Mutations in an antibody Fv modelled against a Bacteroides PqqD family protein

The target is a PqqD family protein from Bacteroides, with the sequence: MMIDNRILHTKNNLKLRKIGNQYMIVEVCDELINMSDVYSMNKTAANIWERIDKGGCTFDELLEFICDTYDVLKDKASYDLKKLLEEWESYGLIY

The starting Fv, numbered sequentially along each chain, is: VH: EVQLVESGGGLVQPGGSLRLSCAASGFTLRRYKIHWVRQAPGKGLEWVASIIAYSGYISYADSVKGRFTISADTSKNTAYLQMNSLRAEDTAVYYCARDNPNLEVGFRDRAFHYWGQGTLVTVSS VL: DIQMTQSPSSLSASVGDRVTITCRASQSIYDYLAWYQQKPGKAPKLLIYSATTLQSGVPSRFSGSRSGTDFTLTISSLQPEDFATYYCQQLDSTPYTFGQGTKVEIK

The predicted pose of the binder on its target:
Amino acid sequence: MMIDNRILHTKNNLKLRKIGNQYMIVEVCDELINMSDVYSMNKTAANIWERIDKGGCTFDELLEFICDTYDVLKDKASYDLKKLLEEWESYGLIY
Amino acid sequence: EVQLVESGGGLVQPGGSLRLSCAASGFTLRRYKIHWVRQAPGKGLEWVASIIAYSGYISYADSVKGRFTISADTSKNTAYLQMNSLRAEDTAVYYCARDNPNLEVGFRDRAFHYWGQGTLVTVSS
Amino acid sequence: DIQMTQSPSSLSASVGDRVTITCRASQSIYDYLAWYQQKPGKAPKLLIYSATTLQSGVPSRFSGSRSGTDFTLTISSLQPEDFATYYCQQLDSTPYTFGQGTKVEIK
Repeated sequence: MMIDNRILHTKNNLKLRKIGNQYMIVEVCDELINMSDVYSMNKTAANIWERIDKGGCTFDELLEFICDTYDVLKDKASYDLKKLLEEWESYGLIY
Repeated sequence: EVQLVESGGGLVQPGGSLRLSCAASGFTLRRYKIHWVRQAPGKGLEWVASIIAYSGYISYADSVKGRFTISADTSKNTAYLQMNSLRAEDTAVYYCARDNPNLEVGFRDRAFHYWGQGTLVTVSS
Repeated sequence: DIQMTQSPSSLSASVGDRVTITCRASQSIYDYLAWYQQKPGKAPKLLIYSATTLQSGVPSRFSGSRSGTDFTLTISSLQPEDFATYYCQQLDSTPYTFGQGTKVEIK
């Protein structure tokens, strides 16, 4: 995936659900939830998802959000975020 | 129980074609990354191609680009590898494999967790 | 493409021995590395993912470690069922290249 710092968006029919201590992305069609097609995430991934879901976000804005929110080195956070977003894009979760 | 079963292997002449199938059971193939990996007799493992049917994501090794096509039929829960213009060096056992879609920060689980038992393709005159 | 240089290509060992197999990546892959075991006529079986994380159901005598681009699979006390060929694989980027393999044989 080439990081071009475009505004990233979550796919419209996907919603984040918290059940207990677990987070899941579910596909919703006409208020119905397809529970056979869910993706699990940890809390950190869910926070990043929610940041994108609030009207879109660039890679640089996400990286700043992570560095402001967590005690992490910028270079490691940048690499992990790049890999996370590559996977999310390959699964059709963001565009 | 997750299972992957390959079929469609056989003996074929150079320049010929075969289609391999990877039938999945115990999970819905649609949202998982499915891989083809081959192993020539007495040799190591070589990744060939990957697909995620849900998104349309596809990737190929350079050695097979333009000759092989990976696809999936979600109604049959099956992935396919269409192999055209076959060469002697394509002789191998072909495995299909599945990873887990673990989409978490700081968790780098991109390994091939499940494998079929393989199907043998022999390209010989 | 990322090359994975695996060594040794083969080794002979006795039951109870400590066995060490190494892989070196041609560039940084962070922790995007897996180890597989393969027995003759069988499909590979995942042992370790994320360089150090033991797959469910894999005995604790298997462990993985990373130092920069050097990765190590260790079997602390070799068992009869551990005689097999072992492969590393990088999962950082396509093509998802494998090491050449290490055959572990009974002495």

Every structure and binding effect described here is predicted by computation, and none has been measured.

Round 1 introduces heavy-chain R31L into CDR-H1 of the starting design, which is the first reference, and predicted affinity is higher. The arginine forms a salt bridge with target D37, which leucine gives up while keeping the packing against D37 and Y39 and the backbone hydrogen bond to Y39. Heavy-chain Y54 and L103 gain contact with target Y39 and E87, respectively, although heavy-chain R30 and K33 lose salt bridges to target E27 and E87. Nonpolar contact therefore seems to matter more than charge at position 31. The mutant becomes the reference.

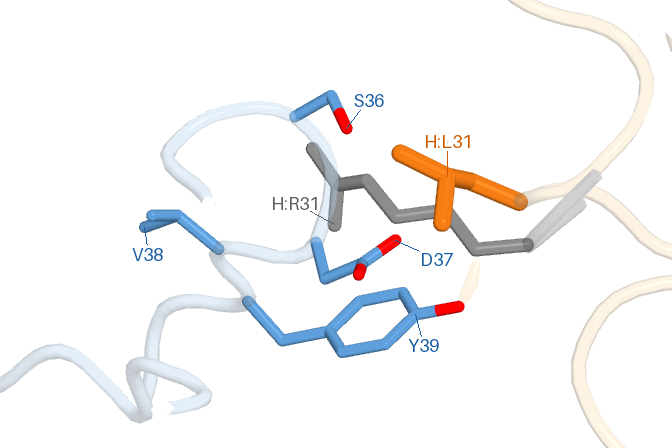
Heavy-chain R31L beside target D37 and Y39, with the old side chain in gray, the new one in orange and target residues in blue. In every panel, a dashed line is a polar contact in that particular model; a bond that most other predictions lack is treated as absent in the text.

Round 2 combines heavy-chain E104D in CDR-H3 with light-chain Y32F in CDR-L1, and the predicted effect is positive. The shorter aspartate still lies against target M41 and N42 and adds a hydrogen bond to the N42 backbone. Phenylalanine meets target Y79 and K83 as tyrosine does, suggesting that the hydroxyl is dispensable. The new hydrogen bond is a plausible source of the gain, but this round cannot separate the two mutations. Both are carried forward.

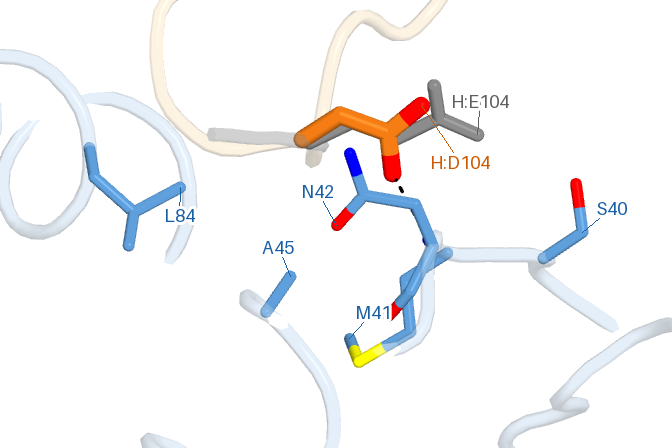
Heavy-chain E104D near target M41 and N42.

In round 3, heavy-chain I52M in CDR-H2 lowers predicted affinity. Isoleucine rests on target S90 and Y91, whereas methionine touches only Y91. Heavy-chain K33 moves into contact with both residues, while heavy-chain Y54 loses its packing on target D37 and Y39. The compact, branched isoleucine probably fits this spot better than a long, flexible chain, and it is retained.

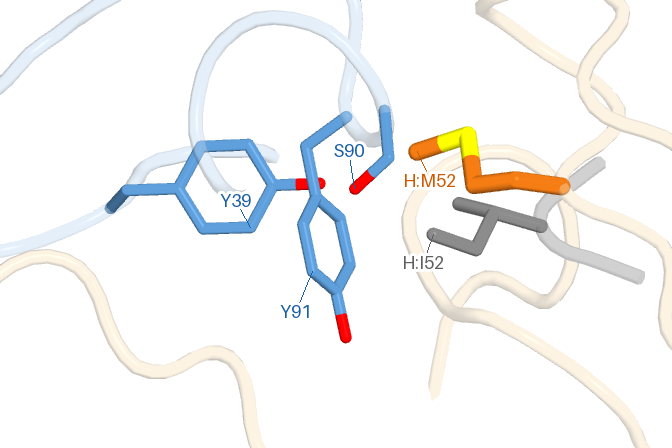
Heavy-chain I52M with target Y39, S90 and Y91.

Round 4 tests heavy-chain S55I, also in CDR-H2, with a strongly negative predicted effect. Serine hydrogen-bonds to the backbone of target S90 and sits against Y91. Isoleucine is bulkier and has no hydroxyl to make that bond. The Fv is modelled in a different pose, with I55 against target I66, D80 and L81, so these contacts probably signal that the original arrangement is disrupted. The reference is unchanged.

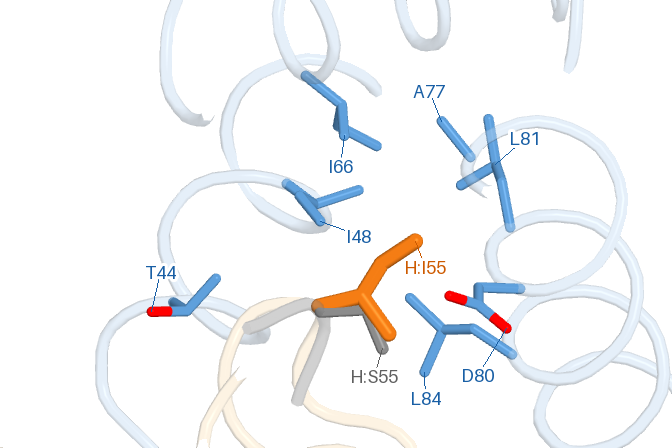
Heavy-chain S55I near target I66, D80 and L81, with the old binder superimposed on the new pose.

With heavy-chain L103M in round 5, predicted affinity is higher. This CDR-H3 leucine occupies a hydrophobic patch formed by target Y39, W88, Y91 and L93. Methionine preserves those contacts and the backbone hydrogen bond to W88, and also reaches target M41. Heavy-chain F107 gains packing on target K83, while heavy-chain Y54 loses it on target D37. A longer, more adaptable side chain appears to fill the patch more completely, and M103 joins the reference.

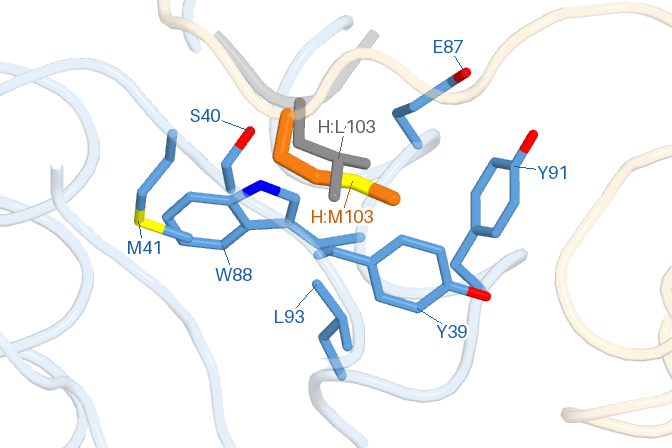
Heavy-chain L103M among target Y39, M41, W88, Y91 and L93.

Round 6 makes light-chain Y30V in CDR-L1, and the predicted effect is neutral. Tyrosine and valine both touch target Y79 alone, so an aromatic ring seems unnecessary for this contact. The reference keeps Y30.

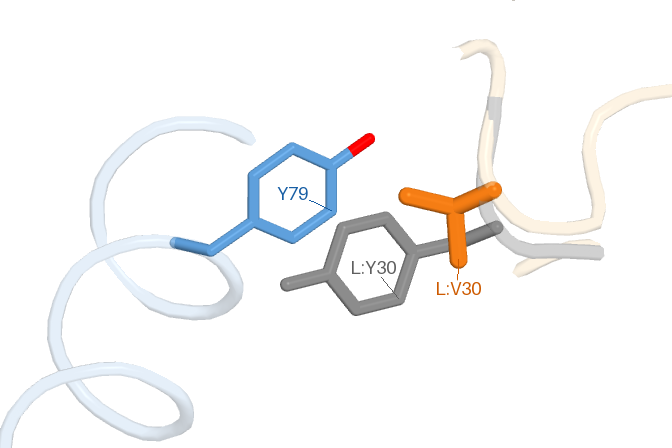
Light-chain Y30V next to target Y79.

Heavy-chain F107T, in round 7, gives lower predicted affinity. The CDR-H3 phenylalanine lies across target K83 and E87, helix residues whose aliphatic stems can offer a surface to a ring despite their charged tips. The small, polar threonine makes no lasting contact with the target, and neighbouring heavy-chain R108 comes away from target Y79. The lost packing likely explains the decline, and F107 stays.

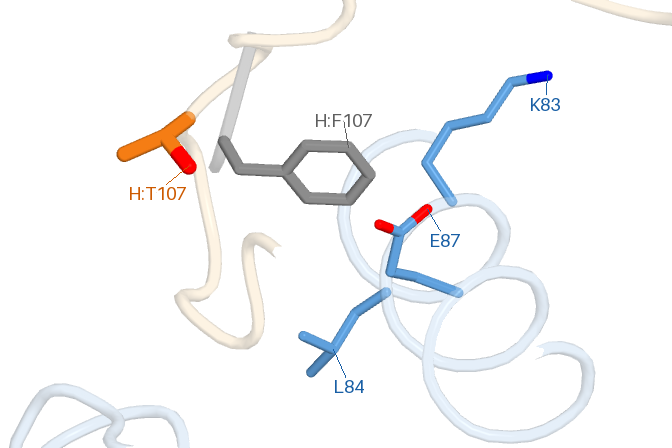
Heavy-chain F107T with target K83, L84 and E87.

Round 8 examines light-chain Y30E, which leaves predicted affinity about the same. Glutamate takes over the contact with target Y79 and forms no salt bridge. Tolerance of aromatic, small nonpolar and acidic residues suggests a peripheral position with little chemical preference. The mutation is not adopted.

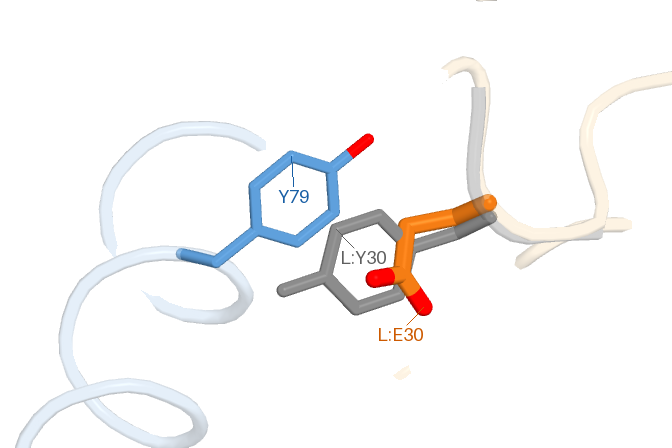
Light-chain Y30E next to target Y79.

In round 9, heavy-chain Y54W in CDR-H2 has no clear predicted effect. Tyrosine hydrogen-bonds to target E27 and contacts E27, V38 and Y39. Tryptophan keeps the packing on E27 and Y39, loses V38, and hydrogen-bonds to the backbone of target Y91 instead of to E27. The exchange appears roughly even, and Y54 remains in the reference.

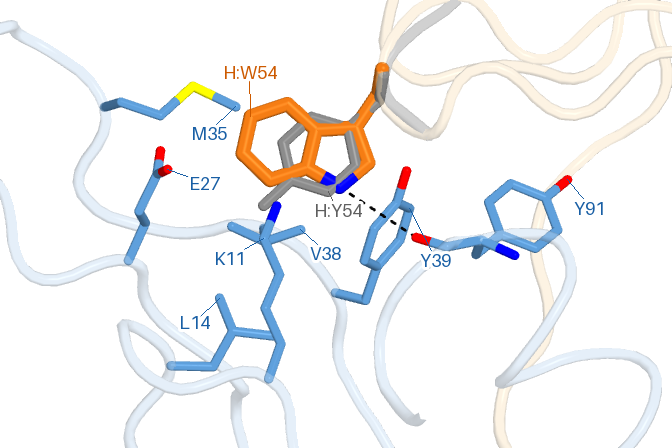
Heavy-chain Y54W near target E27, V38, Y39 and Y91.

Round 10 introduces heavy-chain L31F, and predicted affinity is essentially unchanged. Both residues lie against target Y39 and hydrogen-bond to it through the backbone, an interaction that needs no particular side chain. The larger ring finds no additional partner, and leucine is kept.

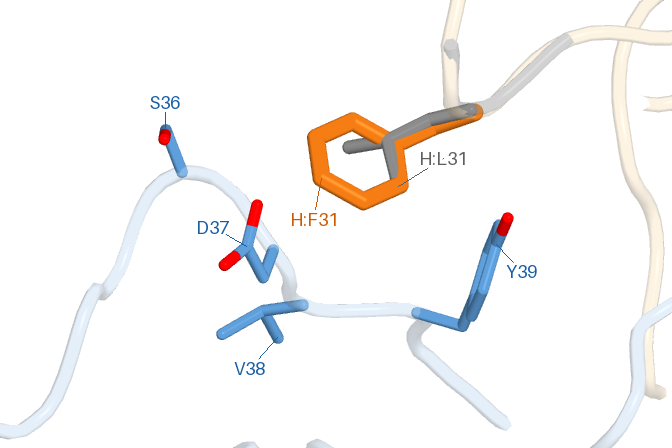
Heavy-chain L31F beside target D37 and Y39.

For heavy-chain I52L in round 11, the predicted effect is negative. Like methionine, leucine holds target Y91 but loses S90, and heavy-chain K33 again moves against both. Light-chain D92 also loses its hydrogen bond to target Y79. Because leucine and isoleucine are the same size, shape is the likely issue: branching close to the backbone may be what lets I52 cover S90. The reference stands.

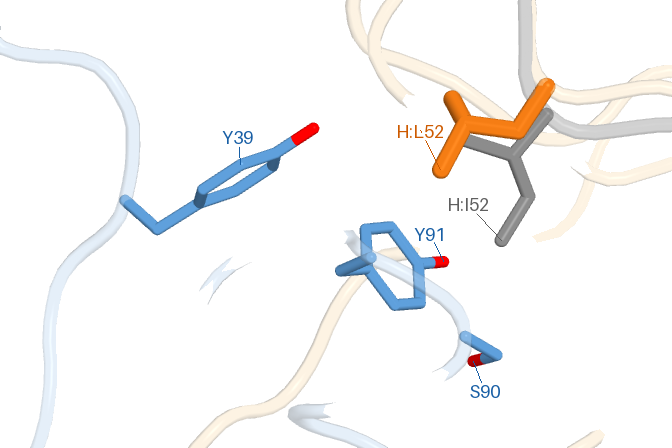
Heavy-chain I52L with target Y39, S90 and Y91.

Round 12 places heavy-chain G106S in CDR-H3, and predicted affinity is lower. Glycine only grazes target D80, whereas serine forms a hydrogen bond to it, so the contacts do not explain the result. The loop may need a backbone conformation that glycine adopts more easily. G106 is retained.

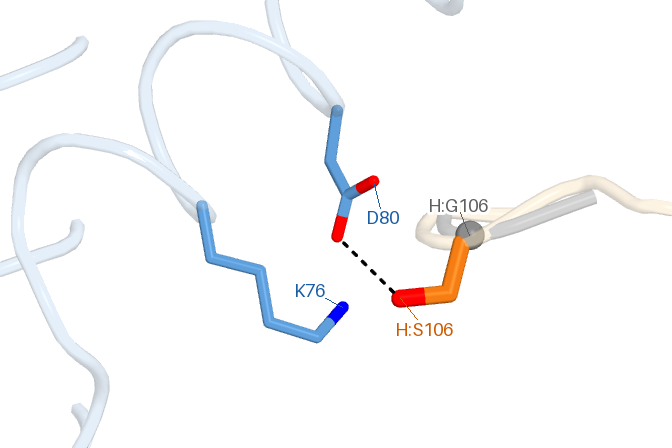
Heavy-chain G106S near target K76 and D80.

Round 13 pairs heavy-chain F107Y with light-chain D92M in CDR-L3, and the predicted effect is negative. Y107 loses the packing that phenylalanine makes on target K83 and E87. The light-chain aspartate supplies a hydrogen bond to target Y79 and both a salt bridge and a backbone hydrogen bond to K83, while the uncharged methionine merely brushes these residues. Light-chain F32 also loses contact with Y79. Either mutation could account for the decline, and neither is kept.

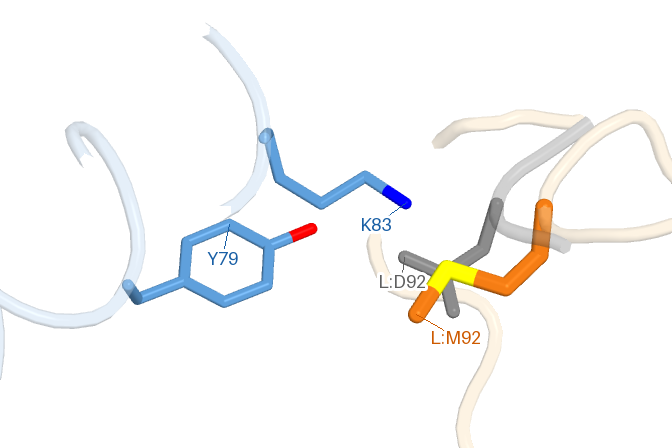
Light-chain D92M with target Y79 and K83.

Heavy-chain G106H and light-chain Y30L enter together in round 14, and predicted affinity is much lower. L30 maintains the contact with target Y79. H106 makes only a glancing contact with target N42, and its heavy-chain neighbours are dislodged, F107 from target K83 and E87 and R108 from target Y79. Given the earlier tolerance at light-chain position 30 and the result with G106S, distortion of CDR-H3 by histidine is the likelier cause, although it is not tested alone. Both mutations are discarded.

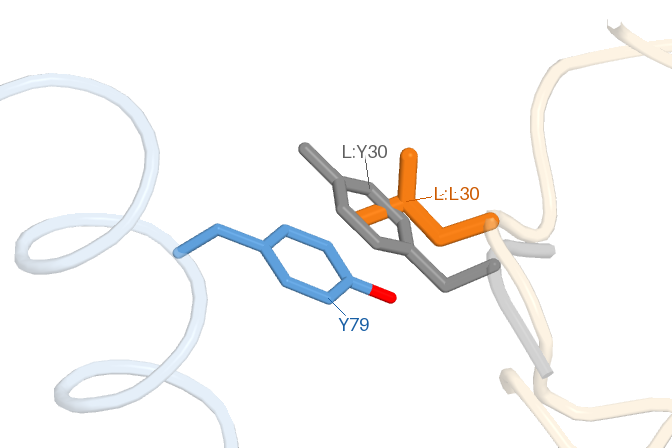
Light-chain Y30L next to target Y79.

In round 15, heavy-chain V105F in CDR-H3 raises predicted affinity. In the reference, valine touches only target T44 and A45. Phenylalanine keeps both, extends to I48, I66, D80, L81 and L84, and makes a backbone hydrogen bond to N42. These side chains line a largely hydrophobic pocket between target helices, which the ring appears to fill far better than valine. Heavy-chain Y54 loses its packing on target E27, evidently at a tolerable cost. This mutant is the new reference.

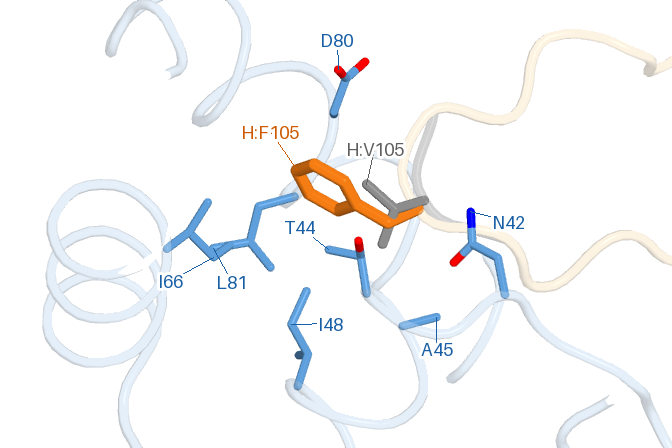
Heavy-chain V105F among target T44, A45, I48, I66, D80 and L81.

Round 16 applies heavy-chain D104E, restoring the starting residue, and the predicted effect is negative. Glutamate touches target M41 as well as N42 but lacks the hydrogen bond that aspartate makes to the N42 backbone. The charge is the same, so the extra methylene probably puts the carboxylate out of position. This isolated change supports a contribution from E104D in round 2, and aspartate stays.

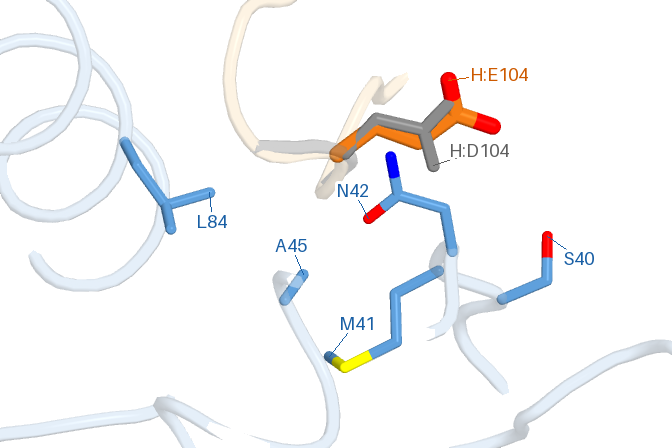
Heavy-chain D104E near target M41 and N42.

Round 17 combines heavy-chain I52L and R108W, giving lower predicted affinity. L52 again loses target S90. In CDR-H3, R108 forms a salt bridge with target D80 and lies against Y79, albeit near the like charge of K76. Tryptophan instead hydrogen-bonds to D80 and packs against D80, K83 and L84, while heavy-chain F107 loses target K83 and E87. Since I52L is unfavorable alone, the effect of R108W remains unresolved. Neither is carried forward.

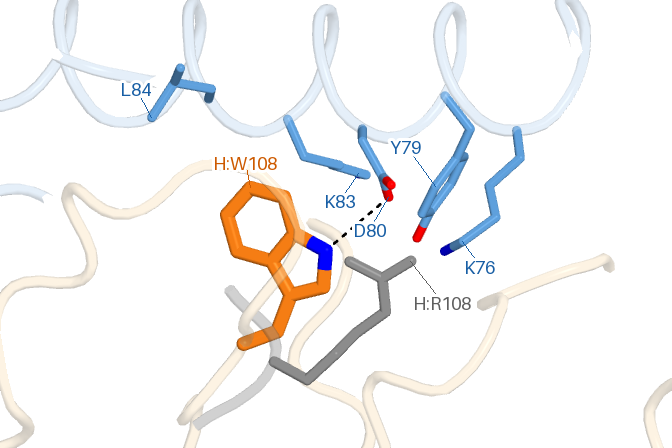
Heavy-chain R108W with target Y79, D80, K83 and L84.

With heavy-chain F105I in round 18, predicted affinity is lower. Isoleucine reaches target T44, I48, D80 and L84 but loses A45, I66, L81 and the backbone hydrogen bond to N42. Heavy-chain F107 also leaves target K83 and E87, and small packing gains by heavy-chain Y54 and D104 do not appear to compensate. Together with valine, this suggests that branched aliphatic residues underfill the pocket. F105 is retained.

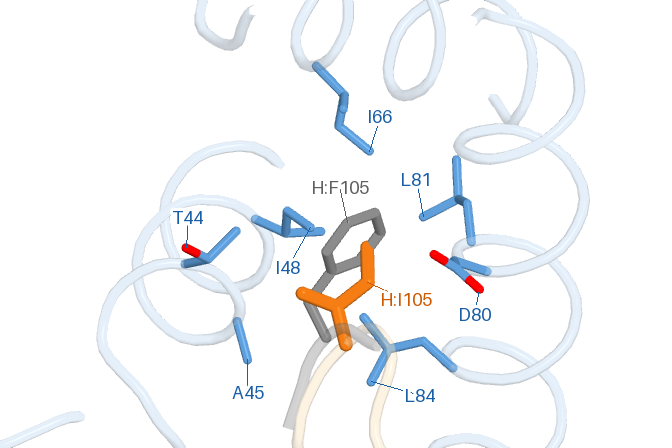
Heavy-chain F105I among target T44, A45, I48, I66, L81 and L84.

The best design overall is the reference from round 15, which carries heavy-chain R31L, L103M, E104D and V105F and light-chain Y32F. Its predicted affinity is much higher than that of the starting design, and its interface is modelled with confidence.

Its sequence is: VH: EVQLVESGGGLVQPGGSLRLSCAASGFTLRLYKIHWVRQAPGKGLEWVASIIAYSGYISYADSVKGRFTISADTSKNTAYLQMNSLRAEDTAVYYCARDNPNMDFGFRDRAFHYWGQGTLVTVSS VL: DIQMTQSPSSLSASVGDRVTITCRASQSIYDFLAWYQQKPGKAPKLLIYSATTLQSGVPSRFSGSRSGTDFTLTISSLQPEDFATYYCQQLDSTPYTFGQGTKVEIK

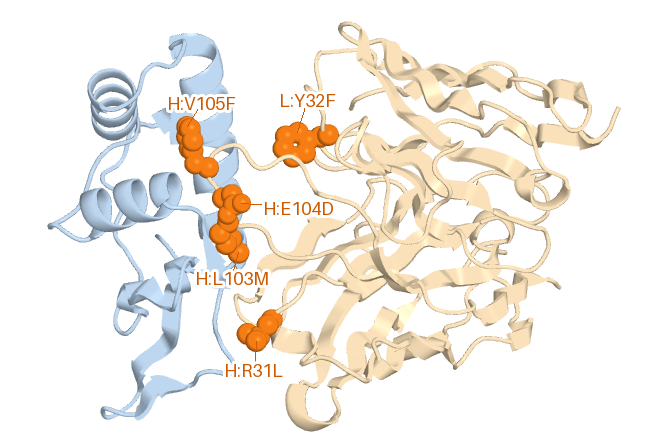
The whole final complex, with the target in pale blue, the binder in pale orange and side chains that differ from the start as orange spheres.

The predictions favor a binder that uses CDR-H3 to fill two hydrophobic sites on this target. Heavy-chain position 105 does best with phenylalanine in the pocket lined by target T44, A45, I48, I66, L81 and L84, and position 103 with methionine against target Y39, M41, W88, Y91 and L93. In the same loop, the models prefer a short acidic residue at 104 for the target N42 backbone, glycine at 106, and phenylalanine at 107 across target K83 and E87.

Elsewhere on the heavy chain, they favor isoleucine at 52 and a small hydroxyl-bearing residue at 55 beside target S90 and Y91, and a nonpolar residue at 31 against target Y39. Salt bridges join heavy-chain R30, R108 and R110 to target D37, D80 and E87, respectively, and light-chain D92 to target K83, though none is tested in isolation. Light-chain position 30 accepts varied chemistry, and heavy-chain position 54 takes tyrosine or tryptophan. The heavy-chain changes that the predictions advise against are a bulky hydrophobic residue at 55, leucine or methionine at 52, a longer acid at 104, a smaller side chain at 105 or 107, and replacement of G106, even when it adds a hydrogen bond.